Q: A lysine stands amid greasy side chains on a helix of the target, a bacterial HD domain-containing protein. What are the starting sequences?
Target: MNKILLVQSKLLNKINQYKHTAERDYPIEWEKIHMVSCAKIGLLLAAKRNIEPEMAAIACSLHDYGRIVTGKQAYHAVNGYEPVKEFLAEIGLFTNDEIEKLAQAVKNHSNKHVVGTPLEEIVKDADVLDCYQYGDELERPEQRERLKKVIAELGYSELS
Starting minibinder: DKISEEFKRFPKDIKDKKYFKEVIKLLRNSGMDSDEANKVLDSFLLGEPDGEKKLEEFIEKYSK

A: That is the target's Lys32, which meets the binder's second helix, while the first helix reaches over to the target's Gln133 and Tyr134. Every structure and binding effect here is computed, not measured. Each step mutates the template, meaning the best binder so far.

Q: What does D42E+L45F do? The binder's Asp42 forms a salt bridge with target Lys32, hydrogen-bonds to Asn16 and touches Leu12. Its Leu45 lies against target Lys32, Ile33 and Val36.

A: It ranks worse, with no reliable binding arrangement, so the starting design remains the template. Both replacements are larger and may overfill a close fit.

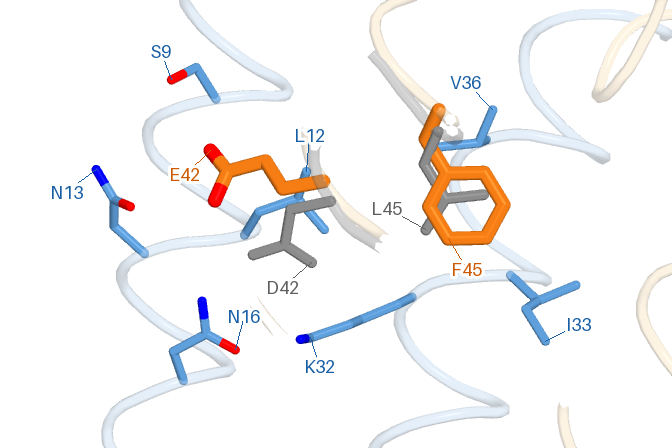
D42E+L45F near target Leu12, Asn16, Lys32 and Val36, laid onto the earlier pose, with old side chains gray, new ones orange and target residues blue. Only one of the repeated predictions is pictured each time, with dashes for its possible hydrogen bonds; the text goes by what most predictions agree on, which may be fewer bonds.

Q: And M32F+L46S? The binder's Met32, in a loop, has no lasting contact, while Leu46 rests on target Gln8, Ser9 and Leu12.

A: The pair is predicted to be damaging, and its placement is uncertain. A small, polar serine probably cannot cover that patch as leucine does.

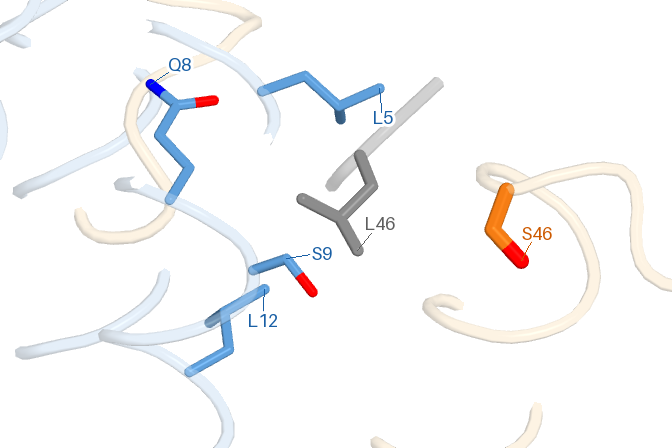
L46S on the earlier pose, near target Gln8, Ser9 and Leu12.

Q: What about I3W+N38W? The binder's Ile3 makes no regular contact, and Asn38 hydrogen-bonds to target Lys32.

A: By the model, this is less likely to bind. No clear pose emerges. Tryptophan lacks asparagine's accepting oxygen and may crowd the lysine, though either mutation could be responsible.

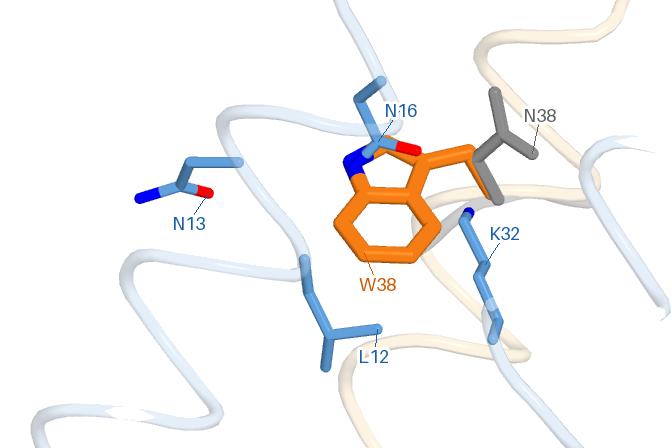
N38W on the earlier pose, beside target Asn16 and Lys32.

Q: F7V+D42Y changes Phe7, which has no stable contact, and the aspartate paired with target Lys32. How does it fare?

A: It is predicted to bind worse and has no dependable pose. Tyrosine removes the negative charge, while the smaller valine might loosen the binder's own packing.

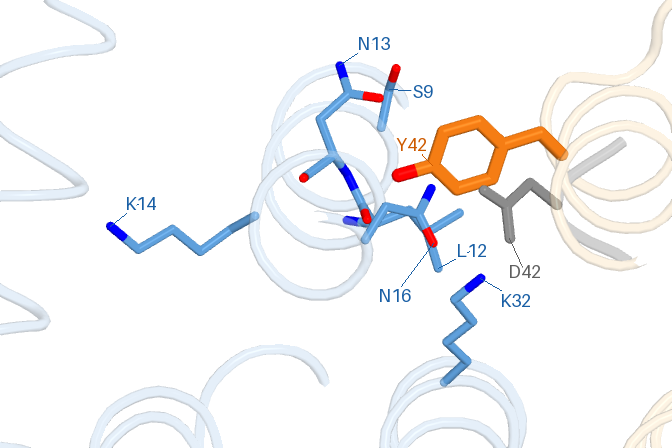
D42Y on the earlier pose, near target Leu12, Asn16 and Lys32.

Q: What of F10H+K17A? The binder's Phe10 has no consistent contact. Its Lys17 lies on target Gln133 and Tyr134 and hydrogen-bonds to the Gln133 backbone.

A: These are predicted to be tolerated, ranking about level, and the template stays. In a shifted pose, His10 touches target Val36 and Lys40, with a backbone hydrogen bond to the latter. Ala17 still touches Gln133 and Tyr134 but loses the hydrogen bond. Gain and loss may cancel.

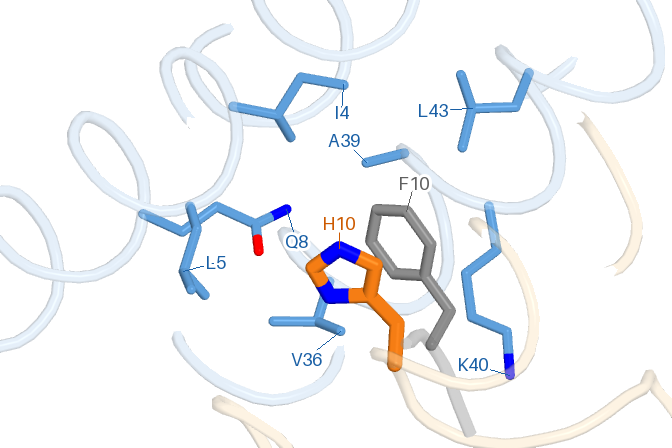
F10H near target Gln8, Val36, Lys40 and Leu43.

Q: F10D+D42E alters the same phenylalanine and lengthens the aspartate that holds target Lys32 and Asn16. What happens?

A: The variant ranks worse, and its position is unresolved. Glutamate keeps the charge, so reach may matter as well, although Asp10 could also be at fault.

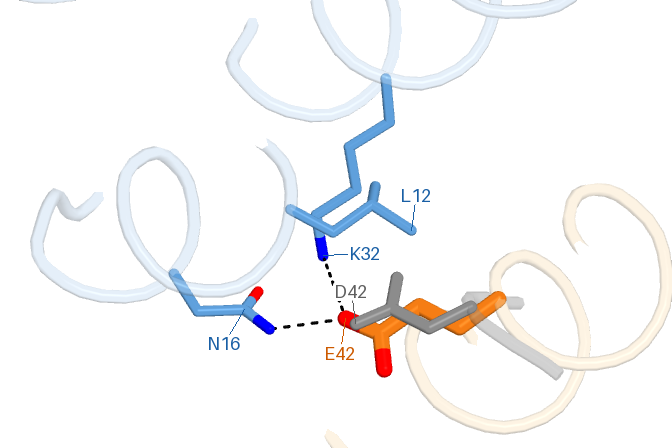
D42E beside target Leu12, Asn16 and Lys32.

Q: And E6L+D42M, replacing Glu6, which has no regular target partner, and the salt-bridging Asp42?

A: It is predicted to bind more weakly, without a settled pose. Methionine might suit target Leu12, but it cannot form the salt bridge.

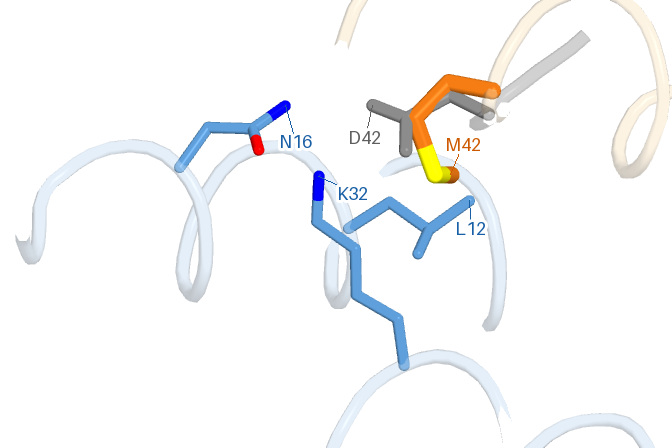
D42M on the earlier pose, beside target Leu12, Asn16 and Lys32.

Q: How about F10D+D42H, again changing the unengaged Phe10 and the partner of target Lys32?

A: This ranks worse and cannot be placed with confidence. Histidine offers the lysine no negative charge, and aspartate within the first helix may destabilize it.

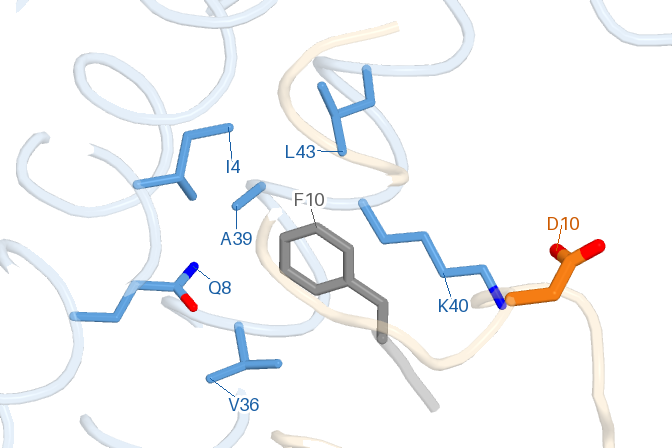
F10D on the earlier pose, near target Val36, Lys40 and Leu43.

Q: I3Y+L45R changes Ile3, with no lasting contact, and the leucine against target Lys32, Ile33 and Val36. What is the result?

A: It is predicted to be damaging, with no convincing pose. Arginine would bring positive charge to a greasy patch beside a lysine, a likely mismatch.

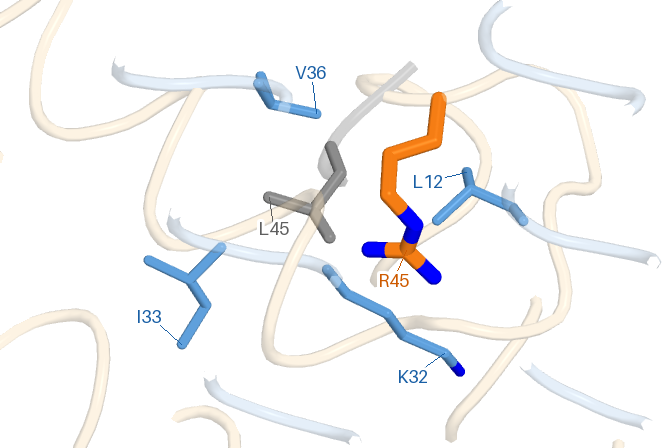
L45R on the earlier pose, near target Lys32, Ile33 and Val36.

Q: What about M32V+L45D, at the binder's unengaged loop methionine and that same leucine?

A: The model makes it less likely to bind and leaves its placement uncertain. With aromatic, positive and negative replacements all faring poorly, position 45 seems to need leucine's shape and greasiness, though each came with another mutation.

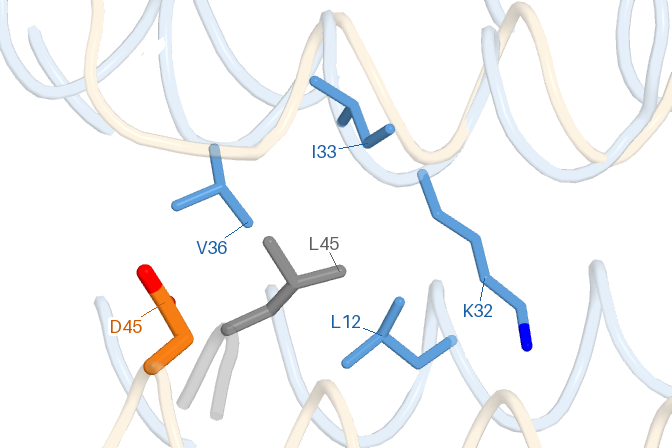
L45D on the earlier pose, near target Lys32, Ile33 and Val36.

Q: And R9M+D42Q? The binder's Arg9 has no stable contact, while Asp42 links target Lys32 and Asn16.

A: It is predicted to bind worse, again lacking a clear pose. Glutamine can hydrogen-bond but is longer and neutral. Together, the position 42 variants suggest that both a short side chain and a negative charge matter.

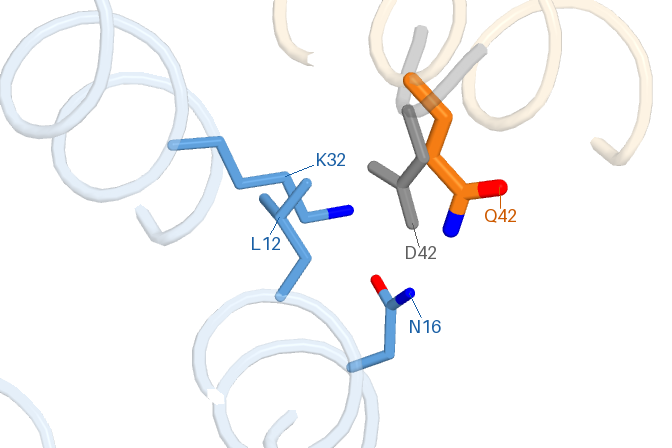
D42Q beside target Leu12, Asn16 and Lys32.

Q: What does L27I+N38T do? The binder's Leu27 touches target Glu29, and Asn38 hydrogen-bonds to Lys32.

A: It ranks about the same, leaving the template unchanged. The pose moves, with Ile27 still on Glu29 and Thr38 only grazing Asn16 and Lys32. That hydrogen bond appears dispensable when the replacement is small.

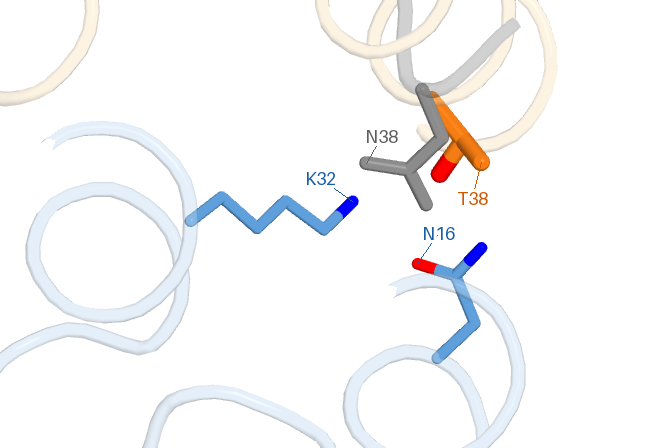
N38T near target Asn16 and Lys32.

Q: How does K17A+I24M fare? Lys17 contacts target Gln133 and Tyr134, and Ile24 sits against target Glu29 and Ile33.

A: It is predicted to bind better and becomes the template. The binder shifts, leaving Ala17 on Tyr134 and Met24 on Glu29. These reduced contacts do not explain the gain. K17A was part of a neutral pair earlier, so Met24 may contribute, but neither mutation appears alone.

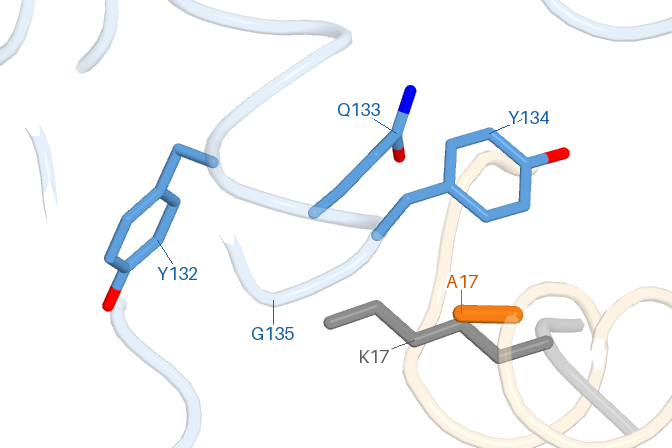
K17A beside target Gln133 and Tyr134.

Q: And P11A+M32G? Neither the binder's Pro11 nor its Met32 has a lasting target contact.

A: This is predicted to be advantageous, and both mutations join the template. Neither new residue engages the target, but the pose changes. The binder's Asp16 gains a salt bridge with target Lys40, and Ser34 a hydrogen bond to Glu29. Asn38 trades packing on target Asn16 for Ile28, while Leu46 leaves Gln8. Alanine may regularize the first helix, and glycine may ease the loop's turn.

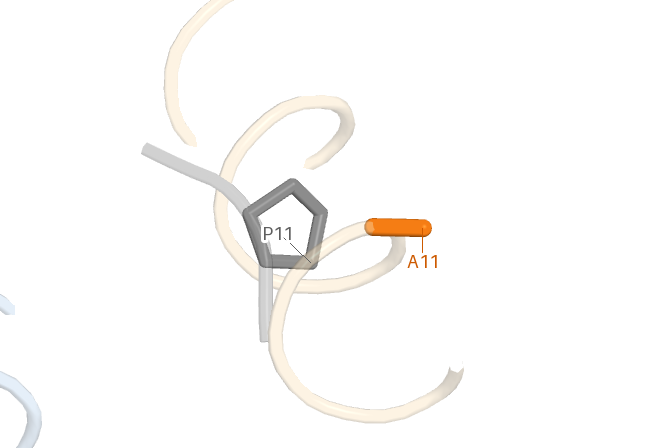
P11A, with no target residue close enough to be drawn.

Q: What about A17T+S34M? The binder's Ala17 now just brushes target Gln133 and Tyr134, and Ser34 hydrogen-bonds to Glu29.

A: It ranks far worse, with no trustworthy pose. Branched threonine suits a helix less well than alanine, and methionine may be an awkward nonpolar residue near the second helix's start.

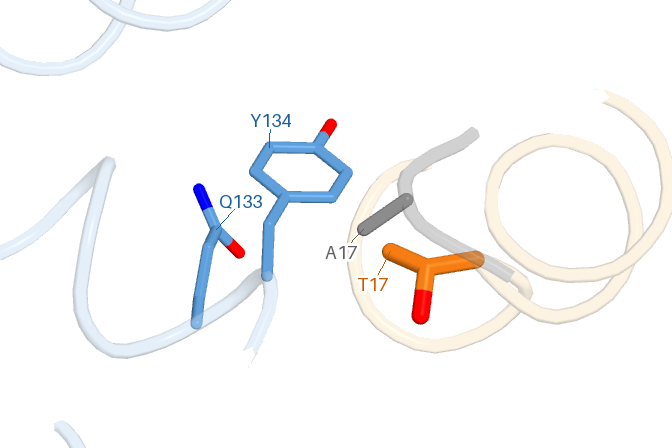
A17T on the earlier pose, beside target Gln133 and Tyr134.

Q: And S34Y+N38K? Both old residues hydrogen-bond to target Glu29. Asn38 also bonds to Lys32 and rests against Ile28 and Glu29.

A: It is predicted to bind far more weakly, and no arrangement is reliable. The binder's Lys38 could repel target Lys32, and tyrosine's bulk may add crowding.

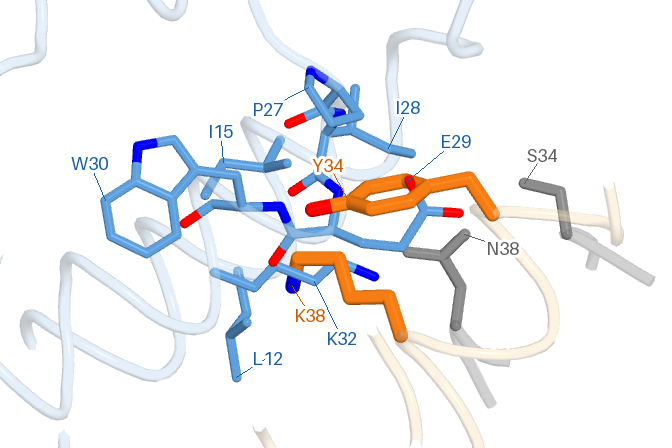
S34Y+N38K on the earlier pose, near target Ile28, Glu29 and Lys32.

Q: What does F10Y+A17E do? Phe10 now lies on target Leu44 and Tyr156, while Ala17 skims Gln133 and Tyr134.

A: It is predicted to be tolerated, with about the same rank, so the template stands. In an altered pose, Tyr10 hydrogen-bonds to target Gln8 and touches Lys40 and Leu43. The binder's Phe7 reaches Leu43 and Pro53, and Ala11 reaches Leu44, while Leu46 leaves Ser9. Glu17 hydrogen-bonds to target Ser37 and Tyr134 but nears Asp130, whose like charge may offset the gains.

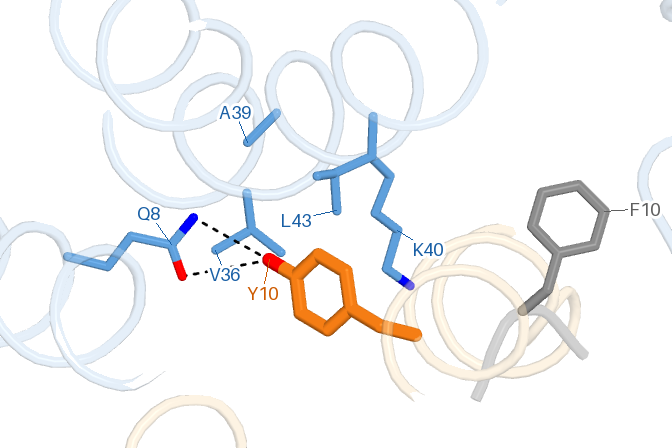
F10Y near target Gln8, Lys40 and Leu43, with the old binder laid onto the new pose.

Q: And S34E+P49E? The binder's Ser34 hydrogen-bonds to target Glu29, and Pro49, in a loop, has no regular contact.

A: It ranks far better and becomes the template. Neither glutamate holds a target contact, but the binder repositions. Phe10 gains target Lys40, and Ile14 meets Gln133 and Tyr134. Asp16 loses its salt bridge, and Phe20 leaves Ile33 and Tyr134. The benefit is probably indirect: glutamate near a helix's start can stabilize it, and removing proline may relax the loop. Serine's hydrogen bond seems unnecessary.

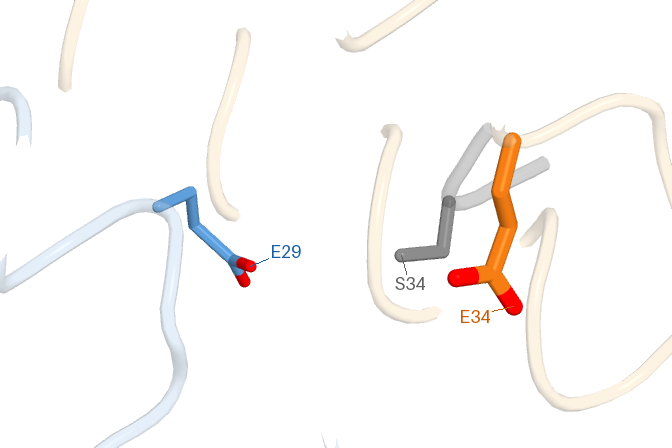
S34E near target Glu29.

Q: Which design comes out best overall?

A: That one, carrying P11A+K17A+I24M+M32G+S34E+P49E. It ranks far better than the start, with a confidently predicted interface.
Final sequence: DKISEEFKRFAKDIKDAKYFKEVMKLLRNSGGDEDEANKVLDSFLLGEEDGEKKLEEFIEKYSK

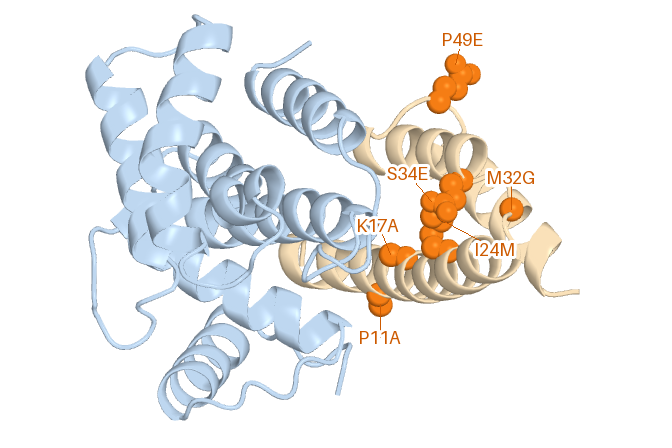
The final complex, with the target pale blue, the binder pale orange and side chains differing from the start as orange spheres.

Q: What does this target want from a binder?

A: The predictions favor a short acid at binder position 42, meeting target Lys32 and Asn16. Leucines at 41 and 45 cover the area around target Lys32 and Ile33, and another at 46 covers Gln8, Ser9 and Leu12.

Along the first helix, they favor aromatic rings at 7 and 10 against target Leu44 and its surroundings, with Ile14 and a small Ala17 on Tyr134. Complementary charges complete the modelled interface: the binder's Asp13 with target Lys40, and its Arg28 with target Glu29. Alanine at 11, glycine at 32 and glutamates at 34 and 49 accompany gains without steady contacts, perhaps by shaping the binder.

The predictions discourage replacing Asp42 or Leu45, serine at 46, aspartate at 10, tryptophan or lysine at 38, and methionine or tyrosine at 34. Since all mutations came in pairs, each individual preference remains an inference.